# Changing an antibody Fv against archaeal Rpo5

The target is the DNA-directed RNA polymerase subunit Rpo5, from Archaea.

Target sequence: MKKGKVSIHEHGLVPRHEIMEGGEVKELLEKYKIKKEQLPKIKSSDPVIKEIKAVMGDVVKIKRRSRTAGKFISYRLVIE

Starting Fv, numbered sequentially along each chain: VH: QVQLVQSGAEVKKPGASVKVSCKASGYSFDDDTIHWVRQAPGQGLEWMGRIDTDEGETKYAPRLQDRVTMTRDTSTSTVYMELSSLRSEDTAVYYCARAIQNTHQIYWGQGTTVTVSS VL: DVVMTQSPLSLPVTLGQPASISCKSSQSLLDDNGNTWVHWFQQRPGQSPRRLIYKLSFRDSGVPDRFSGSGSGTDFTLKISRVEAEDVGVYYCMQTIEVHNTFGQGTRLEIK

The predicted pose of the binder on its target:
């Protein structure tokens, strides 16, 4: 952990955001028969996107864990 | 401190199987993807596959998919790569590797030498 | 499979001089979003590989700025602006445009 800085991912209330590799994005889009423009969006200015250094055009995988409903995975396209 | 520590060297006969372990420490294991890459003596790197440690989802190189199995044990923060029906061309150093998203770094295990000799 | 072809395979360089390594892919690594899914790795003698550059031109943490990546959809270049003794090793390009990742065959950099 950096001194004097708190990682957003270490806060405990922010789900994990991971940048997907290109091949993984292709598989995702083919599996659900969608185009990337149909994904929900997240802005590049979002603090979590800045922390992982994702850029416009990246697809991020968001992992949420619920004690009652189990794990949830969602995907977002990074935009301006 | 992030570390990937692999199991020790193995000597095997053709037709046997080998199972290499890769134990992770110094970070949260459940948000990870671990890749396996091997390198035959004097040769380049060959991607073998990867495993998502969260759900255990795997993808394998087509050349190896009939012989390779990757698993994980979240209670010990360990991934395993098992290669069956060993041949002499499987002699190599086997590496596990992971990327840490928020530091843009990739970490490698120290490598495990597997020797297949008749 | 996506084939990654490197040149040269052996690269002797005078200390302090620039070095340039080429990598060509059998298909475009440029996606619809403007990302180019090529990465560069360094393997020093007797060590595990280390990623230097990801997504064409981004340096990994701790990688000196004398390393840079550039290219188009199928032609890629790793440059070292001033070669230092610690740069001796084998350099690999790798693609992740497909789930089945593939490496180039490697370029051995030596100080002459």
């Amino acid at each position: 952990m950096k001194k004097g800085k708190v990682s957003i991912h270490e806060h405990g209330l922010v789900p994990r955001h991971e940048i997907m590799e290109g091949g993984e994005v292709k598989e995702l889009l083919e599996k659900y028969k969608i185009k990337k423009e149909q994904l929900p969006k997240i802005k590049s200015s979002d603090p979590v996107i800045k922390e992982i250094k994702a850029v416009m055009g990246d697809v991020v995988k968001i992992k949420r864990r619920s004690r009652t409903a189990g794990k949830f995975i969602s995907y977002r396209l990074v935009i301006e | 401190q992030v570390q990937l520590v692999q199991s020790g060297a193995e000597v095997k006969k053709p037709g046997a199987s080998v199972k290499v372990s890769c134990k992770a420490s110094g970070y949260s294991f459940d948000d990870d993807t671990i890749h396996w890459v091997r390198q035959a003596p004097g040769q380049g790197l060959e991607w073998m596959g990867r495993i998502d440690t969260d759900e255990g989802e795997t993808k394998y190189a087509p050349r190896l998919q009939d012989r390779v199995t990757m698993t994980r044990d979240t209670s010990t923060s360990t991934v395993y790569m098992e290669l069956s029906s060993l041949r002499s061309e499987d002699t190599a150093v086997y590496y596990c590797a992971r990327a840490i998203q928020n530091t843009h770094q990739i970490y490698w295990g120290q490598g495990t030498t597997v020797t297949v000799s008749s | 499979d996506v084939v990654m072809t490197q040149s040269p395979l052996s690269l002797p360089v005078t200390l302090g001089q620039p070095a340039s390594i080429s990598c060509k892919s059998s298909q475009s690594l440029l996606d619809d979003n403007g990302n180019t899914w090529v990465h560069w790795f360094q393997q020093r003698p007797g060590q595990s590989p280390r990623r230097l550059i990801y997504k064409l031109s981004f340096r990994d943490s701790g990688v000196p700025d004398r390393f840079s990546g550039s290219g188009s959809g199928t032609d890629f270049t790793l440059k070292i602006s001033r070669v230092e003794a610690e740069d001796v090793g084998v350099y690999y390009c790798m693609q992740t445009i497909e789930v089945h990742n593939t490496f180039g065959q490697g370029t051995r950099l030596e100080i002459k």

All structures and effects on binding here are computed rather than measured, and they may be mistaken.

## Heavy-chain N102S

Heavy-chain N102S is predicted to leave the Fv about as good a binder as its parent, the starting design. In CDR-H3, asparagine only grazes target E51 and I52, and the smaller serine does the same, so there seems little to gain or lose. The parent stays.

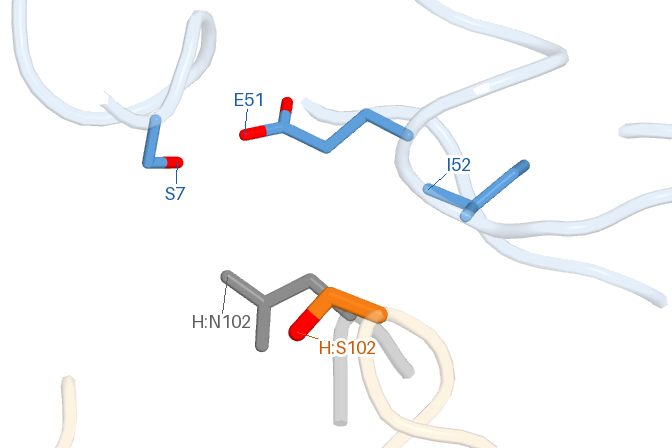
Heavy-chain N102S, with the old side chain in gray, the new one in orange, and target S7, E51 and I52 in blue. In every panel, a dashed line is a polar contact in that particular model; some don't hold up in repeat predictions, and the text doesn't count them.

## Heavy-chain D31E

Heavy-chain D31E appears inconsequential for predicted binding. The CDR-H1 aspartate rests against target R16 and forms a salt bridge with it. Glutamate carries the same charge on a longer side chain and simply reproduces those contacts. The change is not kept.

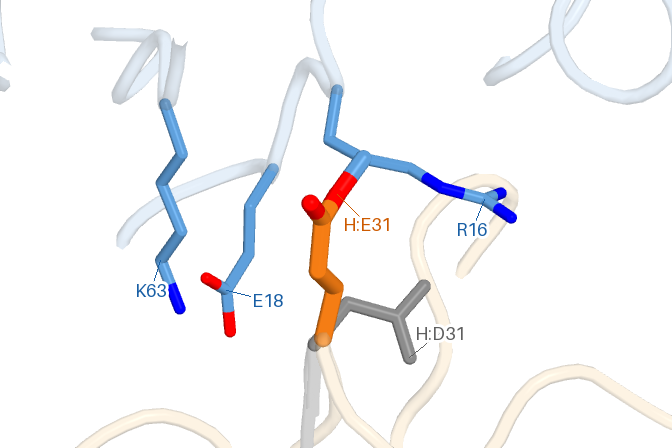
Heavy-chain D31E with target R16, E18 and K63.

## Light-chain W37H and E98Q

It seems from the prediction that the mutant with light-chain W37H and E98Q binds far less strongly than the parent. In the parent, the framework tryptophan lies against target E21 and G22, while the CDR-L3 glutamate pairs with target K26.

The mutant cannot be placed reliably on the target, so its contacts are unknown. The smaller ring, the missing charge or both could be responsible, and both changes are dropped.

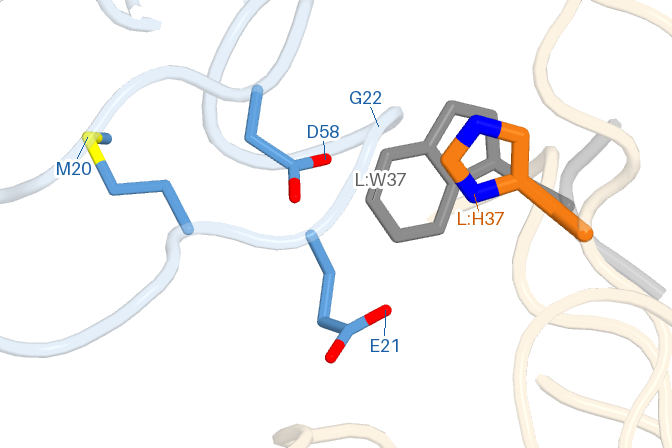
Light-chain W37H with target M20, E21, G22 and D58.

## Light-chain N33S

Following light-chain N33S, the modelled complex is more stable. The CDR-L1 asparagine touches target K36 and G57 and hydrogen-bonds to the G57 backbone. Serine stays against G57 but hydrogen-bonds to K36 instead, which suggests that a short hydroxyl side chain fits better beside this lysine.

Elsewhere, heavy-chain D30 gains a backbone hydrogen bond to target K71, and heavy-chain E57 comes near the similarly charged target E27, so the effect may not be purely local. This mutant becomes the parent.

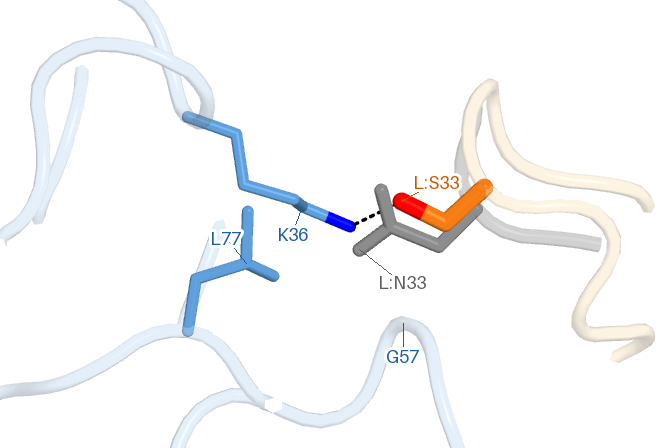
Light-chain N33S with target K36, G57 and L77.

## Heavy-chain N102H and light-chain W37S

With heavy-chain N102H and light-chain W37S, predicted binding trails far behind that of the parent. The asparagine only brushes target I52, whereas the tryptophan covers target E21 and G22. No dependable structure of the mutant complex emerges. Because this is another large loss involving the tryptophan, its removal is the likelier cause, though neither mutant tests it alone. The parent is retained.

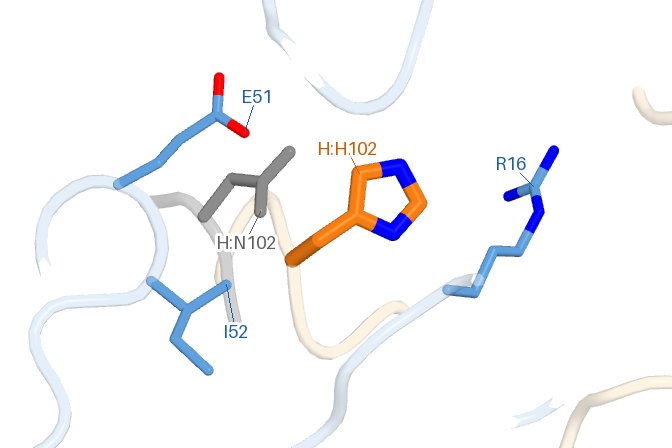
Heavy-chain N102H with target R16, E51 and I52.

## Heavy-chain D31S and N102T

If heavy-chain D31S and N102T were made, binding would be expected to improve. In the current parent, the aspartate pairs with target K61 and touches K63; serine instead hydrogen-bonds to target E18. A neutral hydroxyl may be a better neighbor for that acid than a carboxylate. Threonine, with its methyl branch, settles against target E51, where asparagine only skimmed I52.

Heavy-chain D32 also gains a salt bridge to target K63, heavy-chain R50 switches from target E27 to E24, and heavy-chain R98 no longer sits near the positive target R16. The heavy-chain D30 bond to target K71 is lost. Neither change can take sole credit, and both enter the new parent.

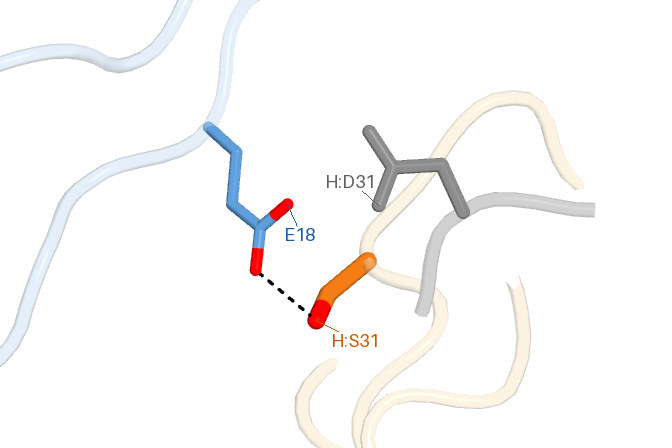
Heavy-chain D31S with target E18, the old binder laid onto the new pose.

## Light-chain V99K

Light-chain V99K leaves the Fv a weaker binder in the prediction. The CDR-L3 valine nestles against G23, E24 and E27 on a target helix. Lysine reaches target E30 for a salt bridge, but of the earlier contacts it keeps only E27. Heavy-chain contacts shift as well. An added charge pair apparently does not repay the loss of a compact hydrophobic fit, and valine stays.

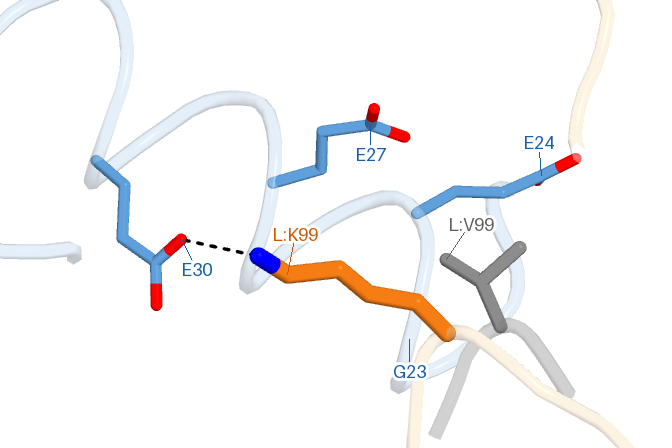
Light-chain V99K with target G23, E24, E27 and E30.

## Heavy-chain T102K and H104W

Together, heavy-chain T102K and H104W appear detrimental to predicted binding. Lysine gives up threonine's contact with target E51 to touch S7 and pair with E10. Also in CDR-H3, histidine lies against target I52 and K53 and hydrogen-bonds to the backbone of E51 and I52. Tryptophan touches target I19 and K53 without those bonds.

Their loss may outweigh the new contacts, although salt bridges to target K63 and K36 also disappear elsewhere. Neither change is carried forward.

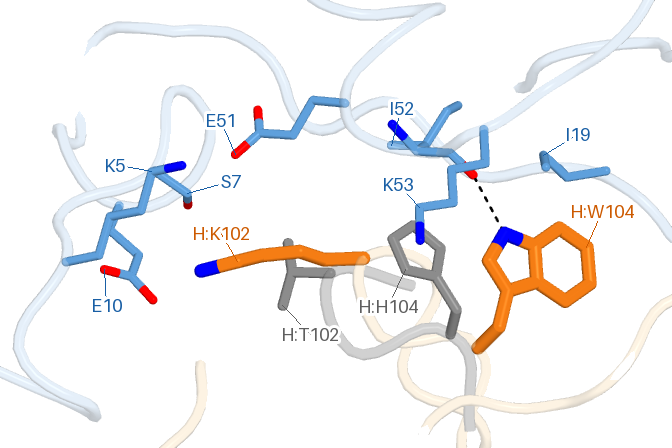
Heavy-chain H104W and T102K with target S7, E10, I19, E51, I52 and K53.

## Heavy-chain E55L and H104D

The mutant with heavy-chain E55L and H104D seems, as modelled, to bind less strongly than the parent. In CDR-H2, leucine makes a hydrophobic contact with target I73, which glutamate scarcely reaches. Aspartate, however, loses histidine's hold on target E51, I52 and K53 and finds no lasting partner.

Heavy-chain T103 takes over some of those contacts. Losing histidine is a plausible cause, but the two changes are not separated. The parent stands.

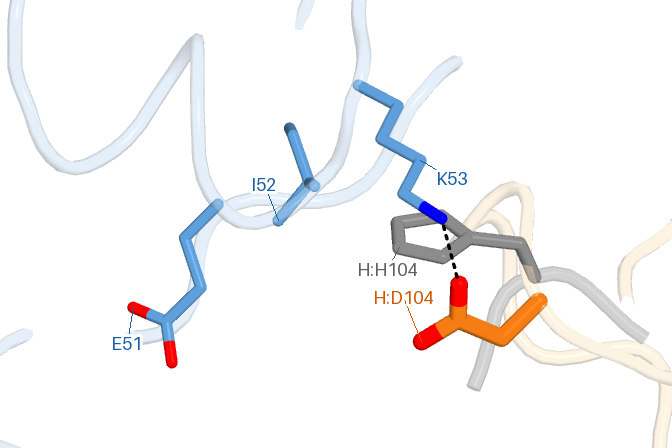
Heavy-chain H104D with target E51, I52 and K53.

## Heavy-chain Q101W

Following heavy-chain Q101W, the complex is predicted to be about equally stable. The CDR-H3 glutamine lies against target I19 and I52, and tryptophan extends this contact to E18. Meanwhile, heavy-chain D30 gains a salt bridge to target R65 as heavy-chain D32 loses its bridge to target K63. The site seems to accept a large ring without rewarding it, so glutamine remains.

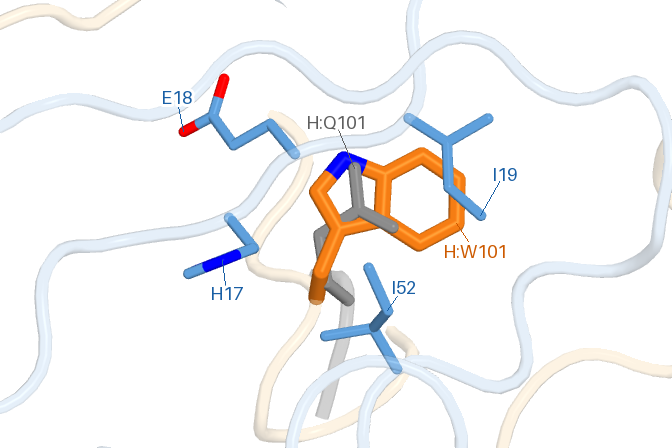
Heavy-chain Q101W with target H17, E18, I19 and I52.

## Light-chain N35I

Predicted binding by the light-chain N35I mutant surpasses that of the parent. The CDR-L1 asparagine makes only glancing contact with target V55 through D58. Isoleucine sits against V55, G57 and D58, and its branched hydrocarbon probably fills this spot better than a polar amide. Nearby, light-chain D32 loses both a salt bridge to target K36 and a like-charge approach to target E37. This mutant becomes the parent.

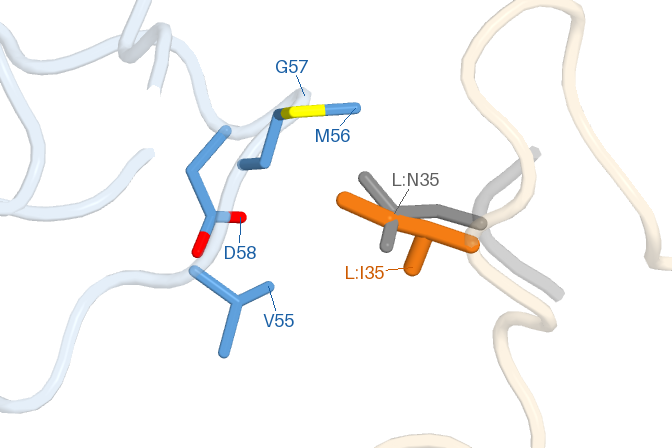
Light-chain N35I with target V55, M56, G57 and D58.

## Heavy-chain D30L and light-chain F58N

If heavy-chain D30L and light-chain F58N were made, binding would be expected to stay much the same. In CDR-H1, a faint contact with target R16 becomes a backbone hydrogen bond. In CDR-L2, asparagine loses phenylalanine's contact with target V55, and light-chain I35 also leaves that valine. Gains and losses may cancel, or each may matter little. The parent is kept.

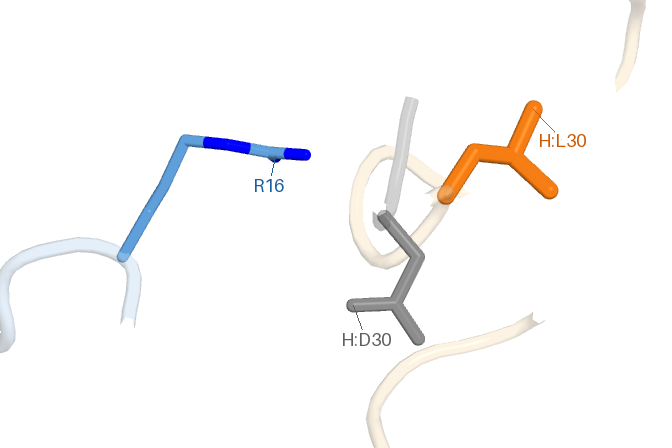
Heavy-chain D30L with target R16.

## Heavy-chain D30L

On its own, heavy-chain D30L is predicted to leave the Fv about as good a binder. Aspartate grazes target R16 and leucine grazes target K63, while heavy-chain D32 loses its salt bridge to R16. Heavy-chain position 30 looks peripheral, which suggests that light-chain F58N also costs little in the previous mutant. The change is set aside.

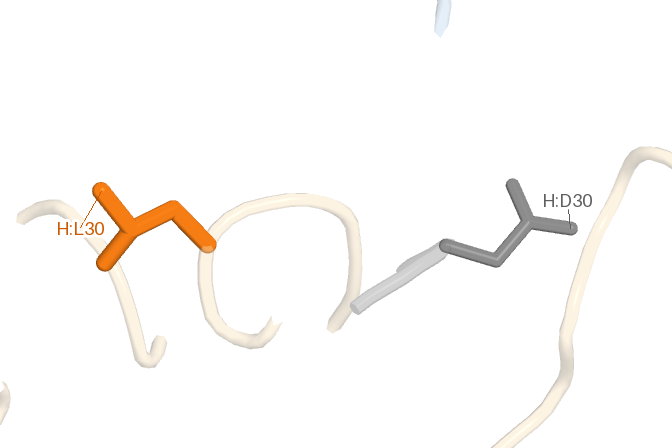
Heavy-chain D30L, the old binder laid onto the new pose, with no target residue close enough to draw.

## Heavy-chain D32S

Heavy-chain D32S appears to make little difference to computed binding. The CDR-H1 aspartate forms salt bridges with target R16 and K63 and a backbone hydrogen bond to target E18, but also sits near E18's negative charge. Serine only brushes E18 and K63, so attraction and repulsion may vanish together. Light-chain D32 also regains its mixed contacts with target K36 and E37. The parent is unchanged.

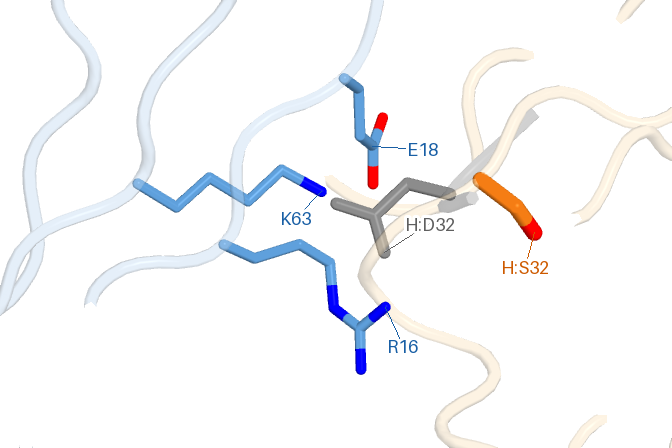
Heavy-chain D32S with target R16, E18 and K63.

## Heavy-chain D32Q and light-chain I35D

It seems from the prediction that the mutant with heavy-chain D32Q and light-chain I35D binds far less strongly than the parent. Glutamine touches target R16 but lacks the former salt bridges. In the light chain, aspartate gives up isoleucine's fit and puts a negative charge beside target D58.

Since serine is tolerated at heavy-chain 32, light-chain I35D is the likelier cause, although the bulkier glutamine may contribute. Both changes are dropped.

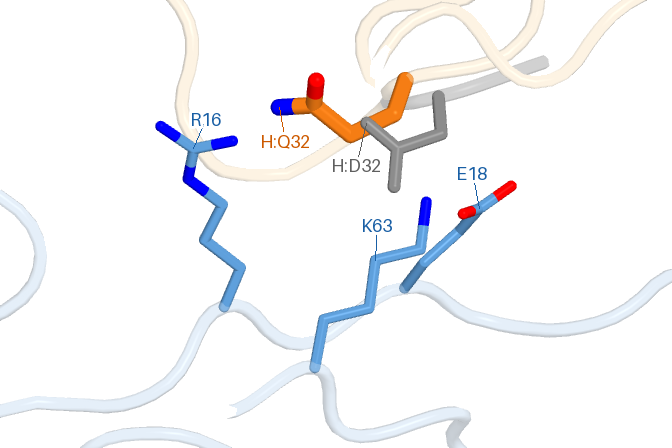
Heavy-chain D32Q with target R16, E18 and K63.

## The resulting design

The best design carries heavy-chain D31S and N102T with light-chain N33S and N35I. It is predicted to bind far better than the start, and its interface is modelled with confidence.

Final sequence: VH: QVQLVQSGAEVKKPGASVKVSCKASGYSFDSDTIHWVRQAPGQGLEWMGRIDTDEGETKYAPRLQDRVTMTRDTSTSTVYMELSSLRSEDTAVYYCARAIQTTHQIYWGQGTTVTVSS VL: DVVMTQSPLSLPVTLGQPASISCKSSQSLLDDSGITWVHWFQQRPGQSPRRLIYKLSFRDSGVPDRFSGSGSGTDFTLKISRVEAEDVGVYYCMQTIEVHNTFGQGTRLEIK

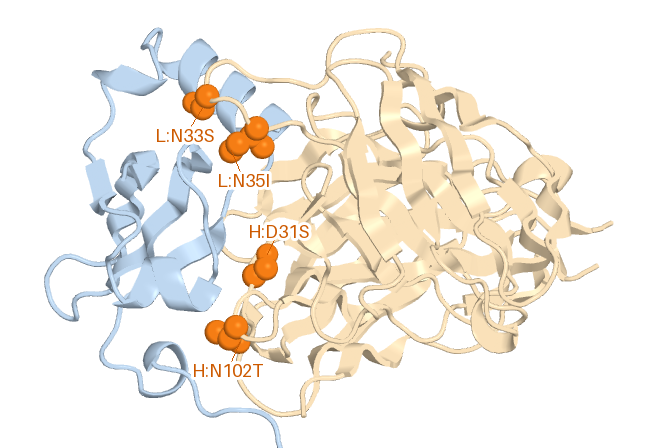
The whole final complex, with the target in pale blue, the binder in pale orange and side chains that differ from the start as orange spheres.

## What Rpo5 wants from a binder

The predictions favor a close light-chain fit. The clearest gains come from a small hydrogen-bonding serine at 33, beside target K36, and a hydrophobic isoleucine at 35, against target V55, G57 and D58. Along target E21 to E27, they favor compact valine at light-chain 99 and probably tryptophan at 37, supported by backbone hydrogen bonds from light-chain T96 and I97.

In the heavy chain, they favor serine at 31 together with threonine at 102, which ends up against target S7 and H9. Histidine at 104, beside target K53, is probably worth keeping. CDR-H2 supplies complementary charges, though no mutant tests them: D52 and D54 face target lysines, while R50 and K59 face target glutamates. Heavy-chain 30, 32 and 101 tolerate the single changes tried.

The predictions argue against lysine at light-chain 99. From paired changes only, they also argue against shrinking light-chain W37, replacing heavy-chain H104 or placing an acid beside target D58. Even on this highly charged surface, they favor keeping a close fit over trading it for another salt bridge.